# Minibinder swaps against a leucine-responsive regulatory protein

Target, leucine-responsive regulatory protein from the Bacteroidota/Chlorobiota group: MFQTQPYYMDLKDKMILSIIQEDSTYSVKEIAEKIGLTFTPTYERIKQLEKQGIIEKYVGLLNREKLGLNIVVYCNVRLKEQSQKVLETFEKNIGKHDEVQEIISLSGEYDYMLKIIAKDINSYNEFAVNIISNIPNIGQYHSSIVLHEVKKSTKFKIDLG

Starting minibinder: MKVRFTARVKEWDEEKGEWVEVDRFSKEVEAELSNRMMERAEQIMKLIREWVKENGYSEEDLQKATPDGRPSPEDANMFIEVEVEEL

The two are predicted to dock like this:
Amino acid sequence: MFQTQPYYMDLKDKMILSIIQEDSTYSVKEIAEKIGLTFTPTYERIKQLEKQGIIEKYVGLLNREKLGLNIVVYCNVRLKEQSQKVLETFEKNIGKHDEVQEIISLSGEYDYMLKIIAKDINSYNEFAVNIISNIPNIGQYHSSIVLHEVKKSTKFKIDLG
Amino acid sequence: MKVRFTARVKEWDEEKGEWVEVDRFSKEVEAELSNRMMERAEQIMKLIREWVKENGYSEEDLQKATPDGRPSPEDANMFIEVEVEEL
Repeated sequence: MFQTQPYYMDLKDKMILSIIQEDSTYSVKEIAEKIGLTFTPTYERIKQLEKQGIIEKYVGLLNREKLGLNIVVYCNVRLKEQSQKVLETFEKNIGKHDEVQEIISLSGEYDYMLKIIAKDINSYNEFAVNIISNIPNIGQYHSSIVLHEVKKSTKFKIDLG
Repeated sequence: MKVRFTARVKEWDEEKGEWVEVDRFSKEVEAELSNRMMERAEQIMKLIREWVKENGYSEEDLQKATPDGRPSPEDANMFIEVEVEEL
């Protein structure tokens, strides 16, 4: 049993990750064949990658438009003040809303960028007026409605060598 | 669902400087396996561990997660490869 160091990965681990981030419906047997190992060592490698937290979870990616979620908005937010307590209160209040898919802390002029998913423009406007503008310490916010999603990827570059 | 296991026992041959197969045994098992990848794999591993012990080996002899899937001869003189076929 080796002690953990900074998460070291060899070539076989990287091949596994490359396969899984593209399509995780493969069986362990199928992955083993792809990386040139047998079942047991492949299982152990995947189990270890999960234990180390390198593989966080398995999810299906959904087509939002087929669910009627037609609008994506990036909303920049500047609070009236930037004390830790004010920031934490904002994060808590906005984080309750499932419409908000991402809350990103920024350096620079704005404090946060929000990614908001909504059915349509009217739904987004109601969310902005009724929720965002009513959060304590809201100063300014600027909404940019996505026209096209030119590239959207969940993949990370994995250097195989 | 029906699954076939084939175990190949490898021993280090000092004379040849290579791993050689010295035993082989197989089994077909009917089992209810999960649709979730790692739960399914865990169920299969449990069956493999029990089966290896039934054939007189230790689960510690099962192939380790080394870079090429083979131990160094200095670390072990024997290991077991298991091939899994879903039928």

All structures and binding effects here were computed, and none was tested experimentally.

## Step 1: A41G

The A41G variant, modelled in complex with the target, was seemingly a stronger binder and became the parent sequence. In the binder's first helix, Ala41 had rested against target Val28 and Tyr43. Glycine only grazed these and Phe39, and binder Met37 lost its contact with Val28. Removing a methyl group may have eased a tight fit, though no new packing accounted for the gain.

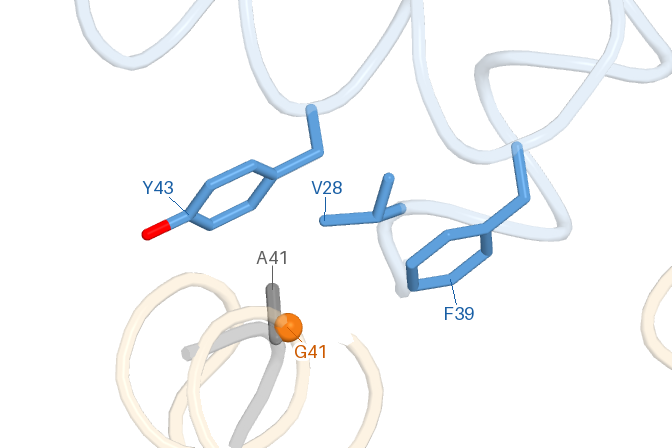
A41G near target Val28, Phe39 and Tyr43, with the old side chain gray, the new one orange and target residues blue. In every panel, a dashed line is a polar contact in that particular model; the discussion ignores those that don't recur across predictions.

## Step 2: M38W/V84D

For the M38W/V84D variant, predicted affinity fell sharply relative to the parent sequence, which was kept. Binder Met38, in the first helix, had packed against target Tyr43, Ile46 and Lys47, and Val84, in the third strand, against target Phe39. The variant could not be placed reliably on the target. A bulky ring at one site or a charge beside Phe39 could each have been responsible.

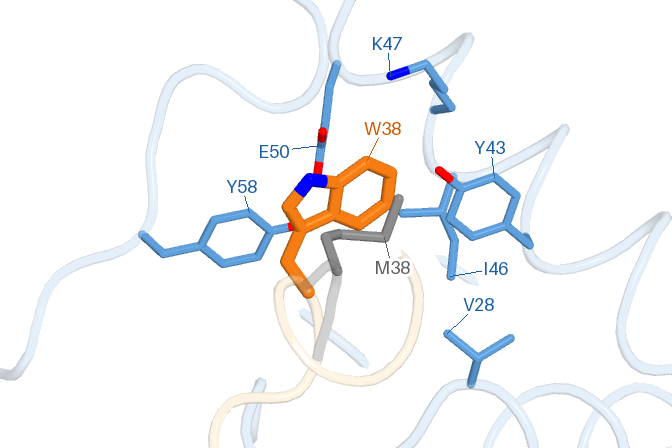
M38W with target Val28, Tyr43, Ile46, Lys47, Glu50 and Tyr58.

## Step 3: L62P

Predicted binding strength for the L62P variant seemed far lower than for the parent sequence, so the swap was dropped. Binder loop residue Leu62 had only brushed target Thr40, and proline made no lasting contact. Nearby, binder Gln63 lost its hydrogen bonds to target Thr38 and Thr40, and Ala65 left target Arg45. Proline's restricted backbone probably reshaped the loop.

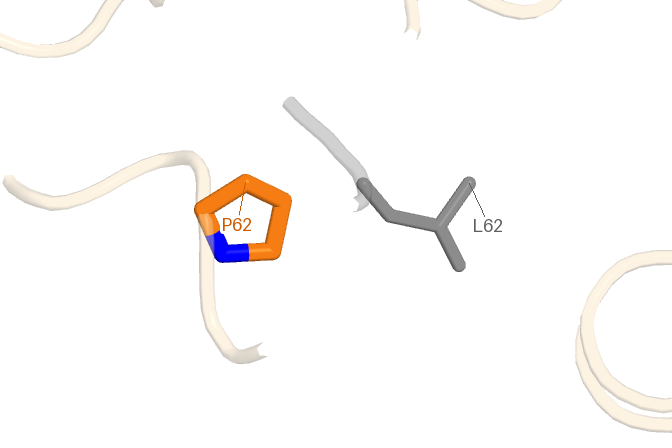
L62P, with the old binder overlaid on the new pose and no target residue near enough to draw.

## Step 4: E42D/E83N

The modelled E42D/E83N variant was seemingly no different as a binder, and the parent sequence stayed. In the first helix, Asp42 kept the glutamate's hydrogen bond to target Tyr43, giving up packing on that ring while adding a salt bridge to target Lys47. These changes may have offset each other. Binder position 83, in the third strand, made no consistent contact either way.

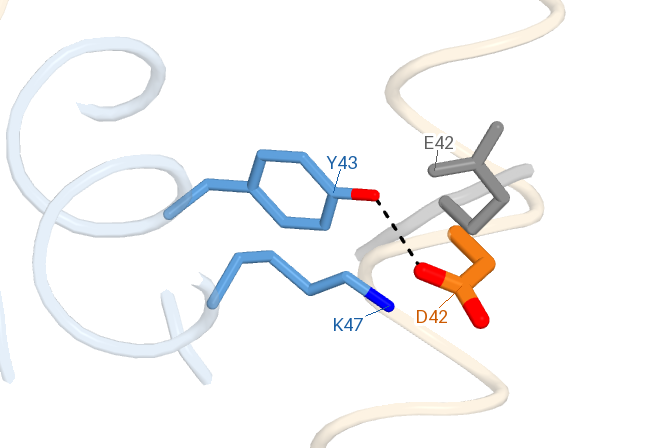
E42D beside target Tyr43 and Lys47.

## Step 5: T66D/E81L

For the T66D/E81L variant, predicted affinity fell, and neither swap was kept. Binder loop residue Thr66 had made a backbone hydrogen bond to target Arg45, which aspartate scarcely reached despite its complementary charge. In the third strand, Leu81 lay against target Thr38 as glutamate had. Binder Gln63 lost its hold on target Thr38, Thr40 and Pro41, suggesting a displaced loop.

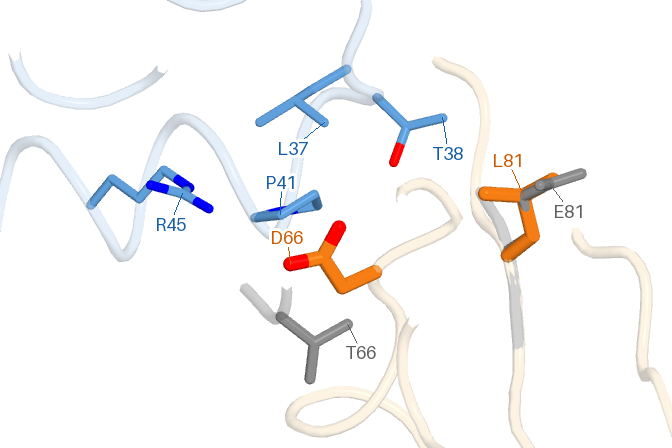
T66D/E81L near target Leu37, Thr38, Pro41 and Arg45, with the old binder overlaid on the new pose.

## Step 6: R40Q/A65P

Predicted binding strength for the R40Q/A65P variant seemed higher, and it became the parent sequence. Binder position 40, in the first helix, skimmed target Ser27 as either residue. In the loop, Pro65 retained alanine's packing on target Pro41 and Arg45 and added Glu44. Its ring may have filled space and steadied the loop, although the swaps were not tested separately.

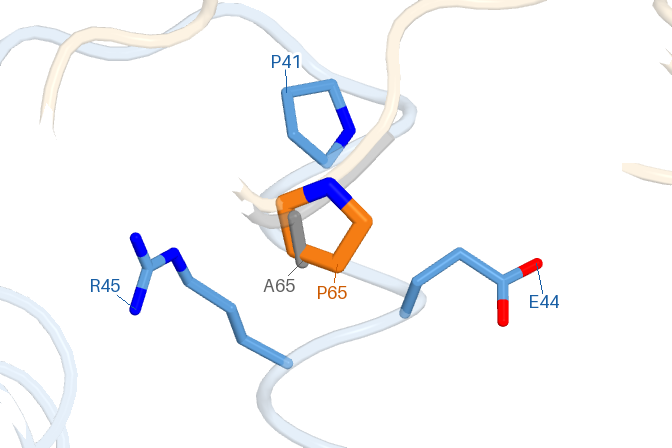
A65P with target Pro41, Glu44 and Arg45.

## Step 7: P67L/G69I

The modelled P67L/G69I variant was seemingly a much weaker binder and was discarded. Binder Pro67 had lightly touched target Asp10, Lys12, Leu37 and Arg45, whereas leucine only grazed Pro41. Ile69 lost glycine's faint contact with Leu37. Binder Glu42 and Gln63 lost hydrogen bonds to target Tyr43 and Thr40, respectively, and Pro65 left Arg45. The original proline and glycine may have supported a loop shape that the replacements could not.

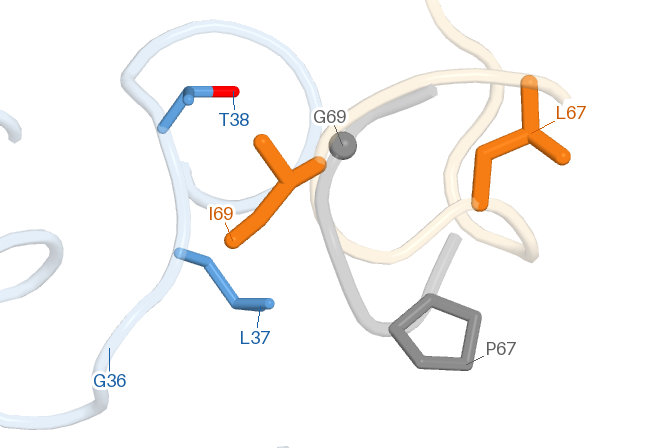
P67L/G69I near target Gly36, Leu37 and Thr38, with the old binder overlaid on the new pose.

## Step 8: D23E

For the D23E variant, predicted affinity stayed about level, and the parent sequence stood. Neither acid engaged the target from this site in the binder's second strand. Binder Ile48, Gln63 and Val82 lost contacts with target Thr40, at no evident cost.

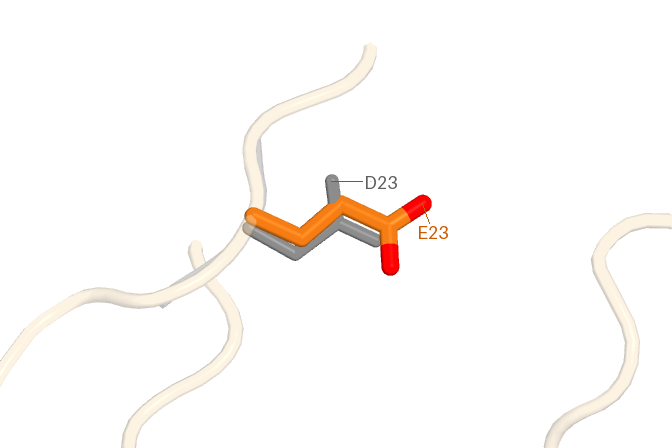
D23E, with no target residue near enough to draw.

## Step 9: Q63L

Predicted binding strength for the Q63L variant seemed level with the parent sequence, which was retained. Leucine could not make glutamine's hydrogen bond to target Thr38, but preserved the backbone bond to Thr40 and the packing on Pro41. The Thr38 bond thus appeared dispensable here.

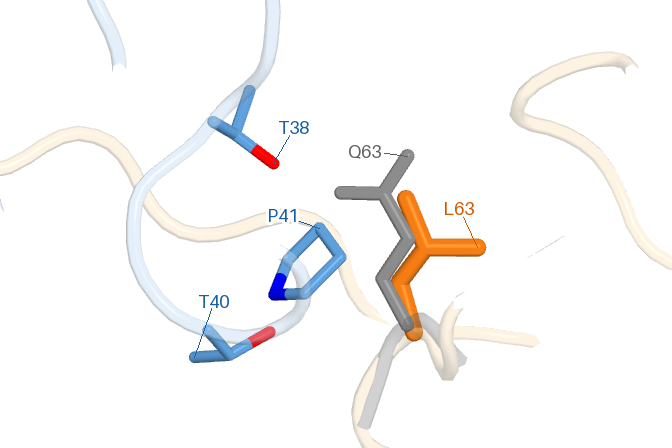
Q63L with target Thr38, Thr40 and Pro41.

## Step 10: D68M

The modelled D68M variant was seemingly no different as a binder and was not carried forward. Binder loop residue Asp68 had only brushed target Leu37, and methionine found no stable partner, so little was lost or gained.

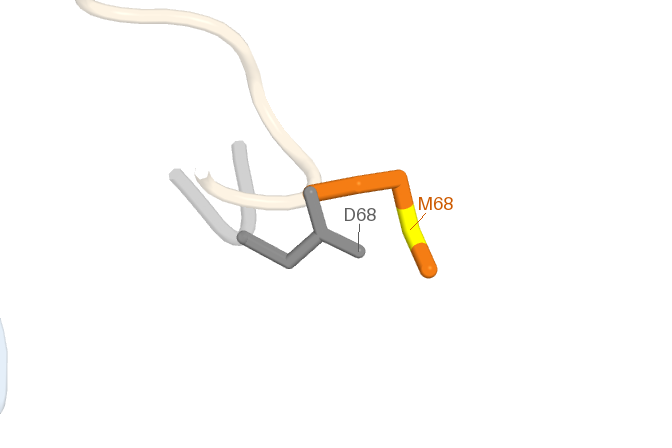
D68M, with no target residue in drawing range.

## Step 11: W19F/Q63E

For the W19F/Q63E variant, predicted affinity rose, making it the parent sequence. Binder position 19, in the second strand, stayed clear of the target. Glu63, similar in shape to glutamine, kept the same contacts with target Thr38, Thr40 and Pro41. Binder Asp68 gained a backbone hydrogen bond to target Asp10, despite their like charges, and a bond to the backbone of Leu11. The loop may have seated better, though neither swap could be credited alone.

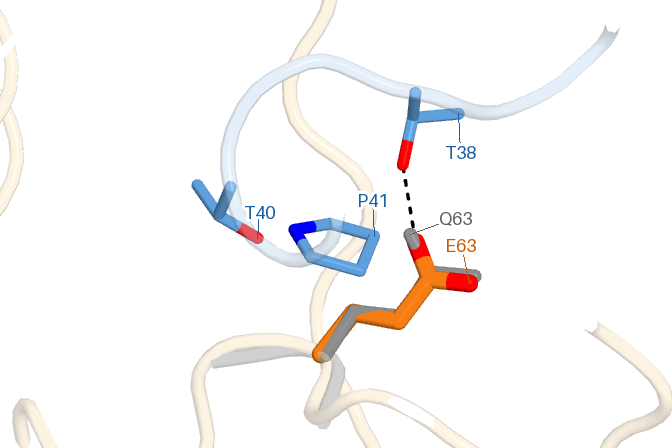
Q63E with target Thr38, Thr40 and Pro41.

## Step 12: F19Y

Predicted binding strength for the F19Y variant seemed level with the parent sequence, so Phe19 remained. Neither ring at this binder position touched the target consistently, leaving the added hydroxyl without a partner there.

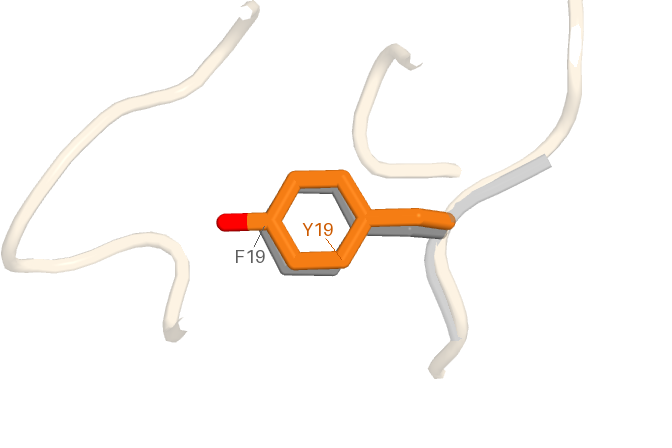
F19Y, with no target residue close enough to show.

## Step 13: E63N/P65A

The modelled E63N/P65A variant was seemingly a far weaker binder and was dropped. Binder Asn63 still packed on target Pro41 but lost both hydrogen bonds, to Thr38 and Thr40. Ala65 kept only target Arg45, and binder Asp68 lost its bonds to target Asp10 and Leu11. A shorter side chain and a more flexible backbone may together have loosened the loop.

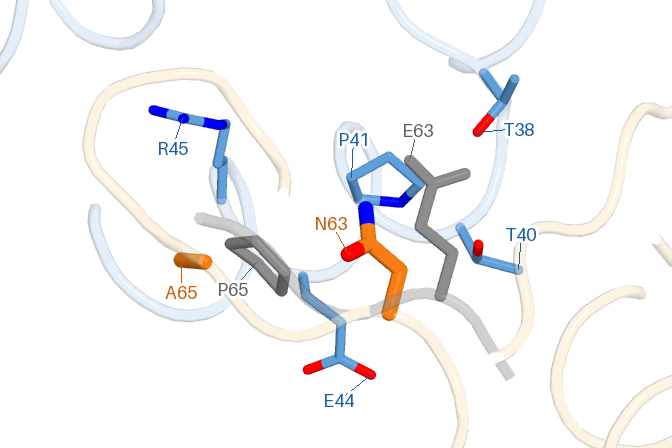
E63N/P65A with target Thr38, Thr40, Pro41, Glu44 and Arg45.

## Step 14: Q40N/E63M

For the Q40N/E63M variant, predicted affinity fell steeply, and the parent sequence was kept. Binder Asn40 lost the light contact with target Ser27. Met63 made neither hydrogen bond and merely grazed target Thr40 and Pro41, while binder Glu42 lost its bond to target Tyr43. Since leucine had been tolerated at 63, a nonpolar side chain alone seemed an incomplete explanation.

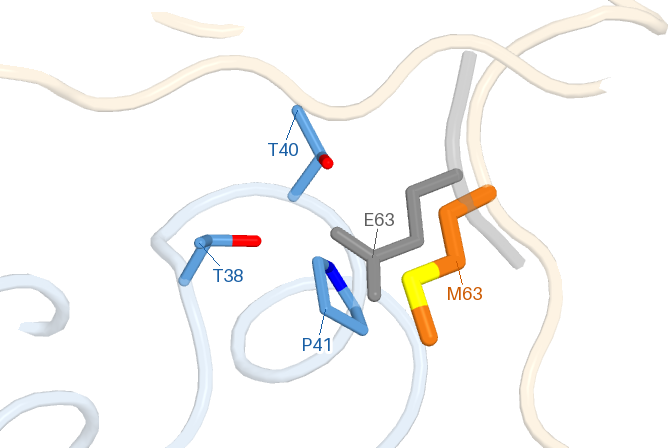
E63M with target Thr38, Thr40 and Pro41.

## Step 15: M38W

Predicted binding strength for the M38W variant seemed lower than for the parent sequence, which stayed. Binder Met38 had fitted against target Tyr43, Ile46, Lys47 and Glu50, whereas tryptophan packed on Tyr58 instead. Binder Met37 gained target Val28 and Ile31, apparently without compensating. The rigid indole probably suited this site less than flexible methionine. The loss was milder than in step 2, hinting that V84D had contributed there, although the parent sequences differed.

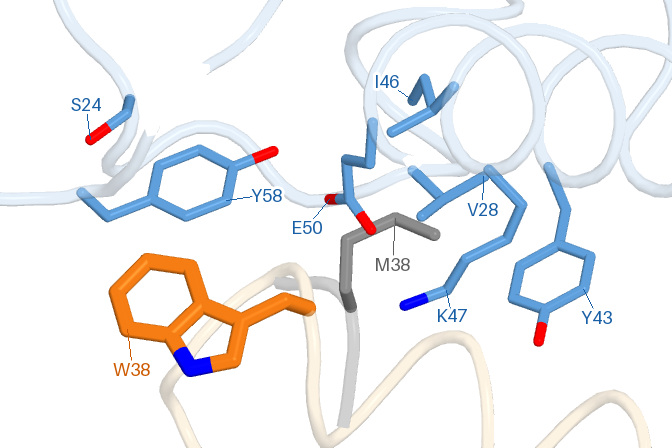
M38W with target Ser24, Val28, Tyr43, Ile46, Lys47, Glu50 and Tyr58.

## What the predictions favor

The best design came from step 11 and carried W19F/R40Q/A41G/Q63E/A65P. It had a confidently modelled interface and was predicted to bind far better than the start.

Final sequence: MKVRFTARVKEWDEEKGEFVEVDRFSKEVEAELSNRMMEQGEQIMKLIREWVKENGYSEEDLEKPTPDGRPSPEDANMFIEVEVEEL

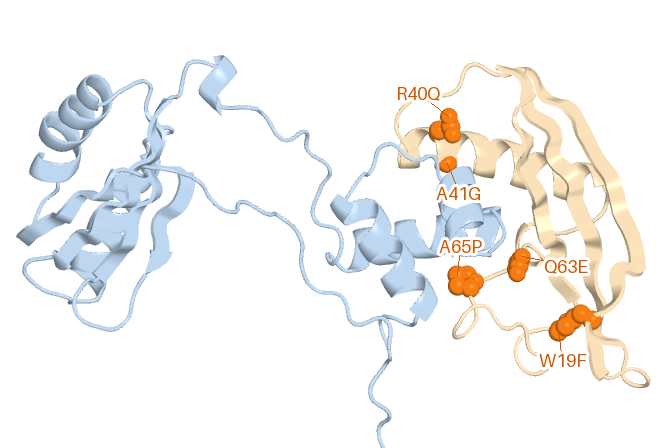
The final complex, with the target pale blue, the binder pale orange and side chains that differ from the start as orange spheres.

The predictions favored a largely nonpolar helix face: binder Met37 against target Ile20, Ile46 and Tyr58, Met38 against Tyr43 and Ile46, and Ile44, Met45 and Ile48 around Phe39, joined by strand residue Val84. Of these, only Met38 and Val84 were varied. Glycine was preferred to alanine at binder position 41, either acid at 42 could bond to target Tyr43, and binder Arg49 paired with target Glu44.

In the binder's loop, the models favored Glu63 and Pro65 against target Pro41, with backbone hydrogen bonds from positions 63, 66 and 68 to target Thr40, Arg45 and Asp10, respectively. They disfavored tryptophan at 38 and proline at 62, and, with less certainty because the swaps were paired, a charge at 84, aspartate at 66, asparagine or methionine at 63, and replacing Pro67 and Gly69.